Student: Which surface does this nanobody cover on its target, an acyl-CoA dehydrogenase from Enterobacterales, or possibly one domain of it?

The target sequence is: MKKIVLTLLLASSFTMAHAGEYVKRNGALSLLTGNGTAEFSINASHGNASGVCNMEGIAESVGAGTGQRNRWAFSDSSSACVAVISELKDGSVNVMTRSCENYCGVSAAGSMDGRYKKK

The starting nanobody is: QVQLVETGGGLVQPGGSLKLSCAASGSISNFLAMGWYRQAPGKQRELVATMKYKGKIYSEDSVKGRFTISRDNAKNTVYLQMNSLKPEDTAVYYCNAASLYRDLEDYWGQGTQVTVSS

Tutor: It covers a face of strands and adjoining loops. The target's Ala73, Val82, Val84 and Met96 offer nonpolar surface, Glu60, Arg71 and Arg98 supply charges, and a serine-rich loop leads to Ala80. Numbering is sequential along each chain, not an antibody scheme. Every structure and every gain, loss or tie is computed rather than measured. Each step is compared with the baseline, the best design so far.

Student: Does p.Tyr53Ser, in CDR2, give the target a stronger partner?

Tutor: No, the prediction is an equivalent one. Tyrosine only grazes the target's Glu60 and Ser75, and serine makes no lasting contact, so there is probably little to lose. The baseline stays.

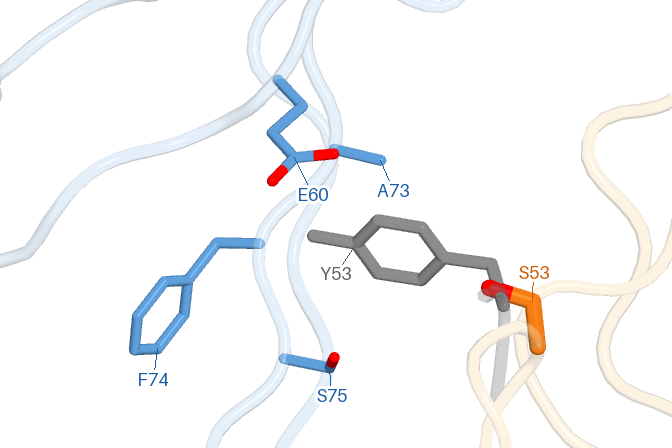
The p.Tyr53Ser edit near target Glu60, Ala73 and Ser75, with the old side chain gray, the new one orange and the target blue. Here and below, any dashes link polar atoms that lie close in one sampled model; the description keeps to bonds found in a majority of the models.

Student: Is the p.Tyr53Thr variant a stronger binder?

Tutor: No, it is modelled as equivalent and is not kept. Threonine just brushes the target's Ser75, again suggesting that this baseline depends little on the ring.

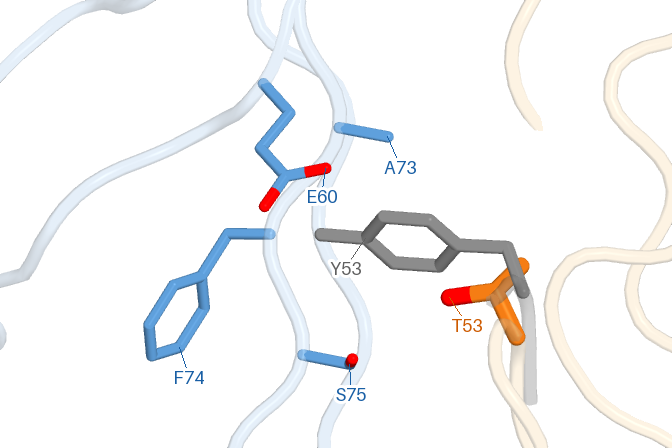
The p.Tyr53Thr edit near target Glu60, Ala73 and Ser75.

Student: Which way does binding move with p.Asp103Thr, in CDR3?

Tutor: Neither way, by the prediction. Aspartate forms a salt bridge with the target's Arg71, hydrogen bonds to Gln68 and Ser86, and touches Val84. Threonine merely skims target Met96. New contacts from binder Tyr53 to target Ser75 and binder Leu100 to target Val84 may compensate. Aspartate stays.

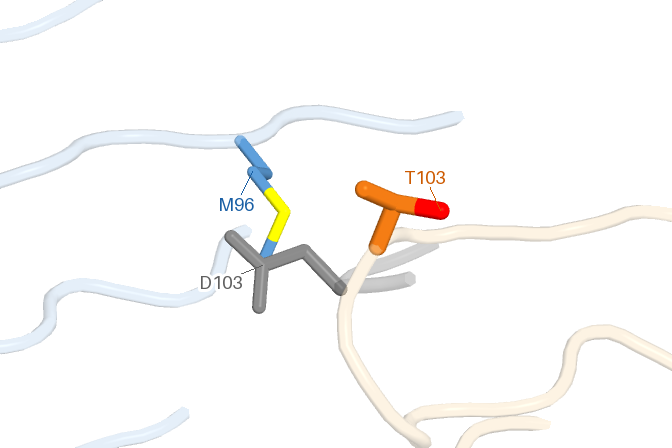
The p.Asp103Thr edit near target Met96, with the old binder overlaid on the new pose.

Student: Your verdict on p.Asp106Leu, also in CDR3: tighter, looser or the same?

Tutor: About the same, as computed, so the baseline holds. Leucine gives up the salt bridge to the target's Arg98 but still lies against it. Nonpolar contact with the arginine's long side chain may offset the lost attraction.

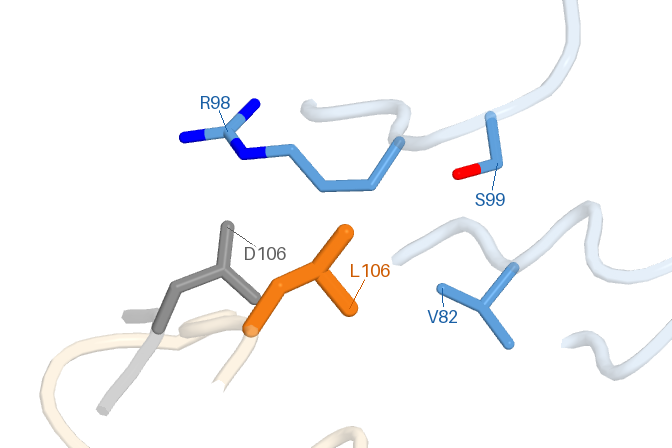
The p.Asp106Leu edit near target Val82, Arg98 and Ser99.

Student: Would p.Leu32Phe, in CDR1, disrupt binding?

Tutor: Yes, predicted binding weakens, and the edit is dropped. Leucine lightly touches the target's Ala73 and Val84, whereas phenylalanine rests against Ala73 and Val82. Those contacts don't explain the loss, though a bulky, rigid ring may fit awkwardly.

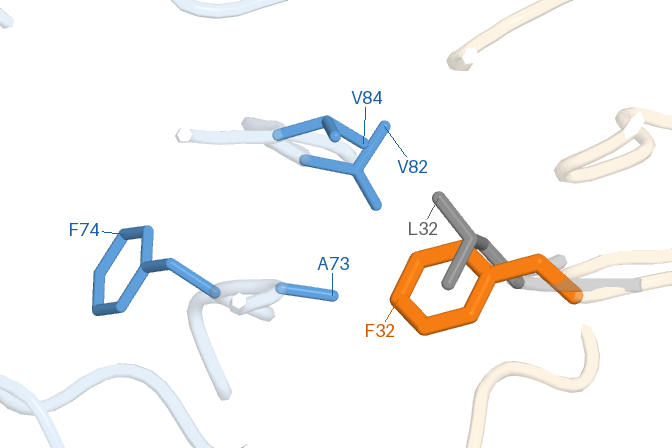
The p.Leu32Phe edit near target Ala73, Val82 and Val84.

Student: How does p.Tyr58Lys, in CDR2, look?

Tutor: Poor: modelled binding deteriorates. Tyrosine lies along the target's Ser78, Ser79 and Ala80. Lysine reaches the serines but misses Ala80, perhaps because a flexible chain covers this loop less well than a flat ring.

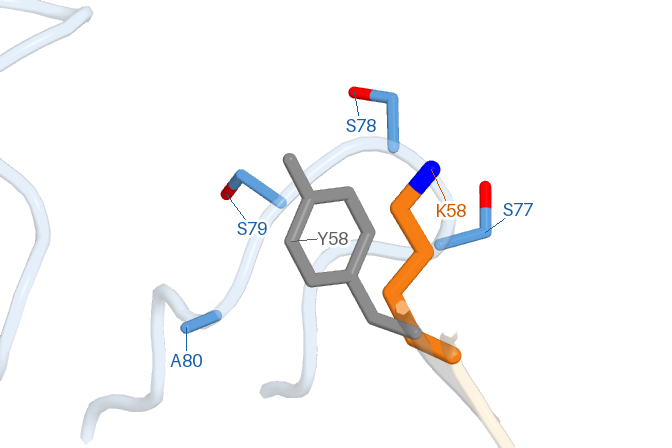
The p.Tyr58Lys edit beside target Ser77 through Ala80.

Student: Could p.Tyr58Asn give the target a stronger partner?

Tutor: No, a weaker one is predicted. The shorter asparagine loses tyrosine's contacts and only grazes the target's Ser77. The effect seems to spread: binder Lys52 loses its hold on target Ser79 and Val82, and binder Lys54 its salt bridge to target Glu60.

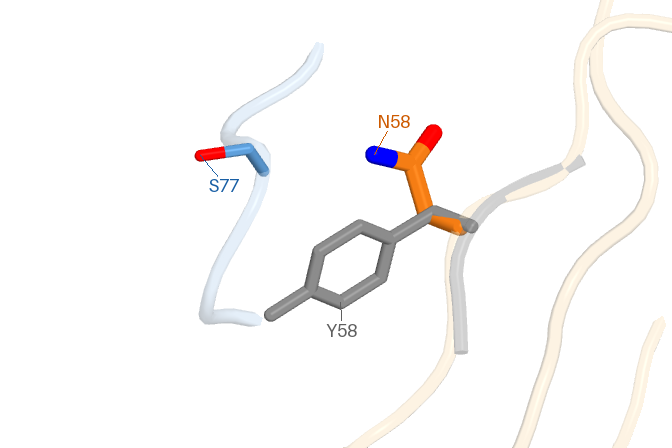
The p.Tyr58Asn edit near target Ser77, with the old binder overlaid on the new pose.

Student: Is p.Tyr58Gly stronger than the baseline?

Tutor: No, it is computed to be weaker. With no side chain, glycine has no stable contact with the target loop, and binder Lys52 again releases target Ser79 and Val82. Tyrosine stays, and the baseline is still the starting design.

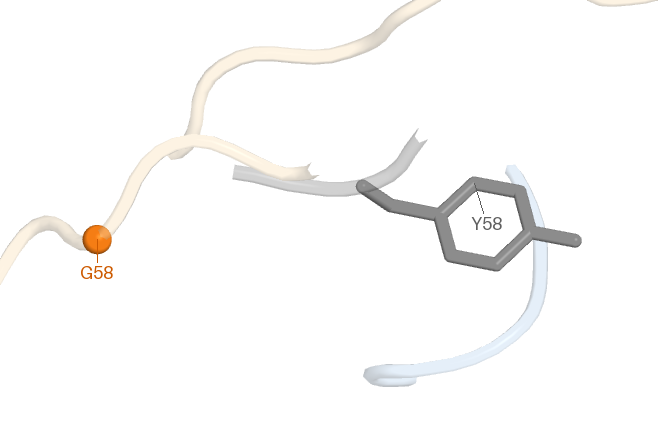
The p.Tyr58Gly edit, with the old binder overlaid on the new pose and no target residue close enough to draw.

Student: In which direction does p.Lys52Leu, in CDR2, move binding?

Tutor: Upward: predicted binding improves, and this becomes the baseline. Lysine touches the target's Ser75 and Val82 and hydrogen bonds to the backbone of Asp76 and Ser79. Leucine simply sits against target Ala80. Shielding a charge from water is costly, and lysine's hydrogen bonds may not repay that cost, while leucine suits a nonpolar neighbor.

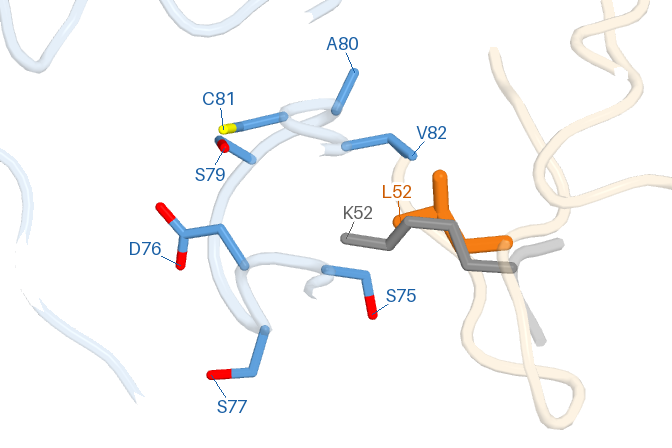
The p.Lys52Leu edit beside target Ser75, Asp76, Ser79, Ala80 and Val82.

Student: Tighter, looser or the same for p.Ala98Asp, in CDR3?

Tutor: The same, in the model, so alanine stays. Its contact with the target's Arg98 becomes a salt bridge, and binder Leu104 gains a backbone hydrogen bond to that arginine. However, binder Asn96 loses its own bond to it, so the changes may cancel.

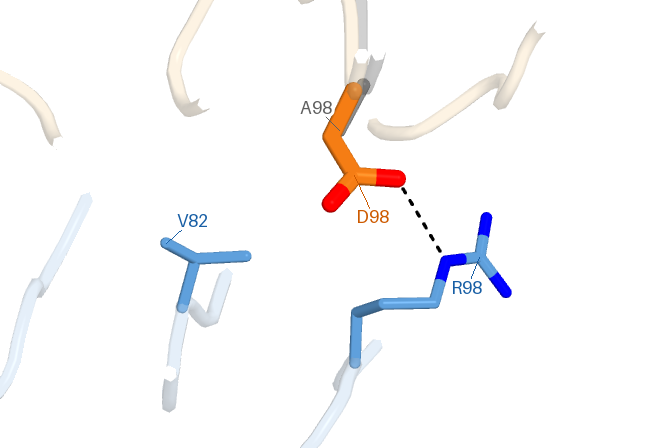
The p.Ala98Asp edit near target Val82 and Arg98.

Student: Would p.Tyr58Arg disrupt binding?

Tutor: Yes, the predicted loss is large, and the edit is discarded. Tyrosine covers the target's Ser78 and Ser79 in this baseline, but arginine meets Ser77 instead. Binder Leu52 leaves target Ala80, and binder Asn96 and Ala98 leave target Arg98, suggesting a wider disturbance.

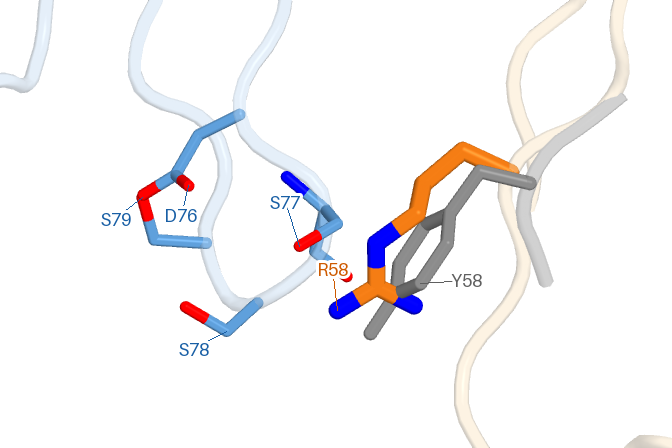
The p.Tyr58Arg edit beside target Asp76 through Ser79, with the old binder overlaid on the new pose.

Student: How does p.Asp106Arg look?

Tutor: Very poor: computed binding falls sharply, so aspartate stays. The salt bridge gives way to a positive charge beside the target's positive Arg98, and binder Asn96 and Ala98 lose contact with that residue. Repulsion probably outweighs a new hydrogen bond to target Ser99.

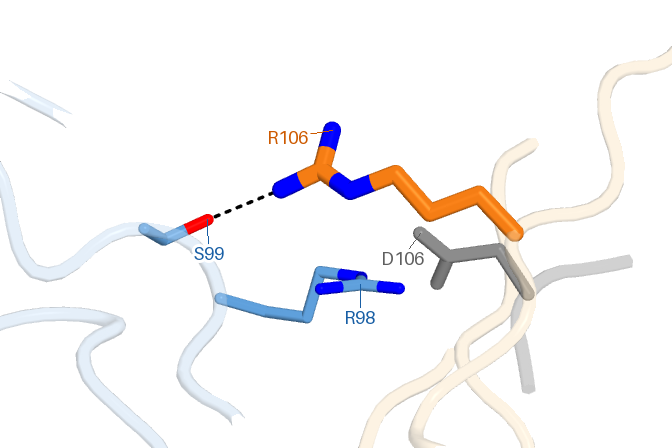
The p.Asp106Arg edit near target Arg98 and Ser99.

Student: Does p.Leu32Ile give the target a stronger partner?

Tutor: Yes, a stronger one is predicted, and it becomes the baseline, keeping p.Lys52Leu. Leucine by now touches the target's Ala73 and Val82; isoleucine keeps only Val82. Binder Tyr53 takes up target Ala73, while binder Tyr37 and Lys56 gain hydrogen bonds to target Arg98 and Ser75, respectively. Binder Leu100 loses target Arg71, and binder Asp103 loses target Gln68. Isoleucine branches closer to the backbone, and that shape may let its neighbors settle better overall.

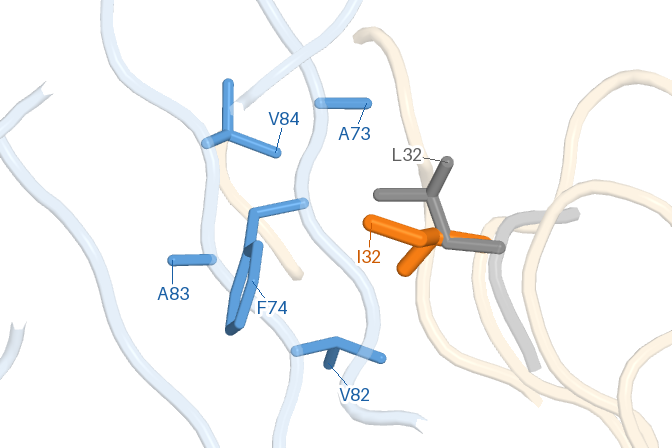
The p.Leu32Ile edit near target Ala73, Val82 and Val84.

Student: Is the p.Tyr101Val variant, in CDR3, a stronger binder?

Tutor: No, it is modelled as weaker and is set aside. Tyrosine leans against the target's Val62 and Arg71, and its backbone hydrogen bonds to Arg71. Valine keeps none of this, probably lacking the reach. Binder Tyr37 also loses its bond to target Arg98.

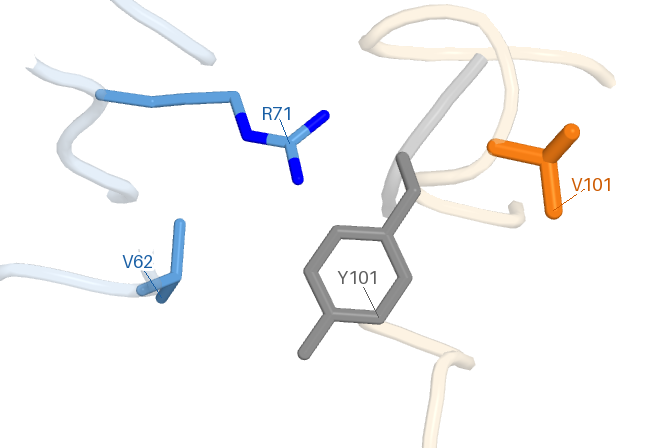
The p.Tyr101Val edit near target Val62 and Arg71.

Student: Which way does p.Asp106Gln take binding?

Tutor: Downward, by the prediction, so aspartate remains. Glutamine touches the target's Arg98 but cannot form the salt bridge. Leucine also lacks that bridge yet ties, so charge is not the whole story. Its greasier side chain may compensate better, although it is judged against an earlier baseline.

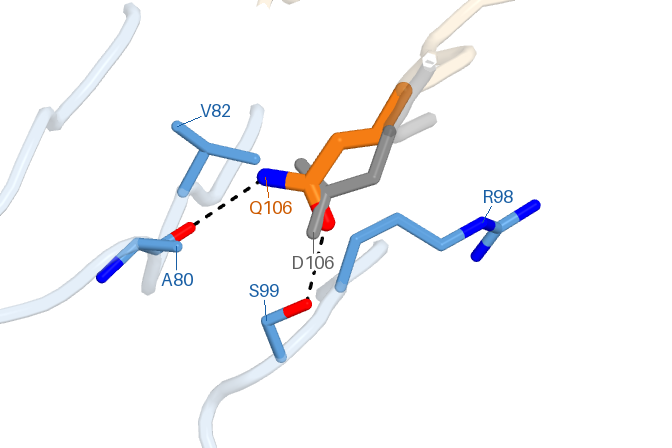
The p.Asp106Gln edit near target Arg98 and Ser99, with the old binder overlaid on the new pose.

Student: And p.Tyr58His: tighter, looser or the same?

Tutor: Looser, as computed, and it is not kept. Histidine touches the target's Ser77, Ser78 and Ser79 and hydrogen bonds to the Ser77 backbone, but lacks tyrosine's contact with Ala80. A smaller, more polar ring seems an incomplete substitute.

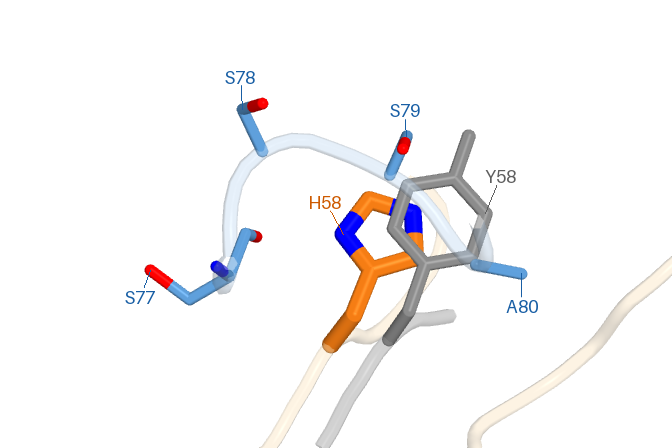
The p.Tyr58His edit beside target Ser77 through Ala80.

Student: Which design comes out best overall?

Tutor: The one carrying p.Lys52Leu and p.Leu32Ile. It is predicted to bind far better than the start, with a confidently modelled interface.

Its sequence is: QVQLVETGGGLVQPGGSLKLSCAASGSISNFIAMGWYRQAPGKQRELVATMLYKGKIYSEDSVKGRFTISRDNAKNTVYLQMNSLKPEDTAVYYCNAASLYRDLEDYWGQGTQVTVSS

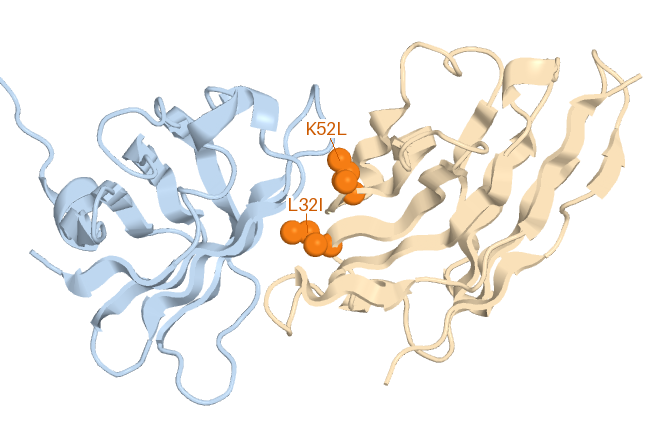
The final complex, with the target pale blue, the binder pale orange and the changed side chains as orange spheres.

Student: So what does this target want from a binder?

Tutor: The predictions favor nonpolar side chains of the right shape: binder Leu52 against target Ala80, and binder Ile32 against target Val82. They favor tyrosine at binder position 58, along the target's Ser78 to Ala80, and at 101, against its Val62 and Arg71. Target Arg98 suits aspartate at binder position 106, though leucine ties on the starting design.

In the final model, binder Leu104 also covers target Val84 and Met96 through Arg98, and binder Lys54 pairs with target Glu60, but no edit tests either. Binder positions 53, 98 and 103 tolerate the edits tried, although Tyr53 makes fuller contact in the final design.

The predictions argue against replacing the binder's Tyr58, shrinking its Tyr101, or placing phenylalanine at its position 32 or glutamine at 106, and especially against arginine at 58 or 106. An extra salt bridge or hydrogen bond alone does not ensure better predicted binding.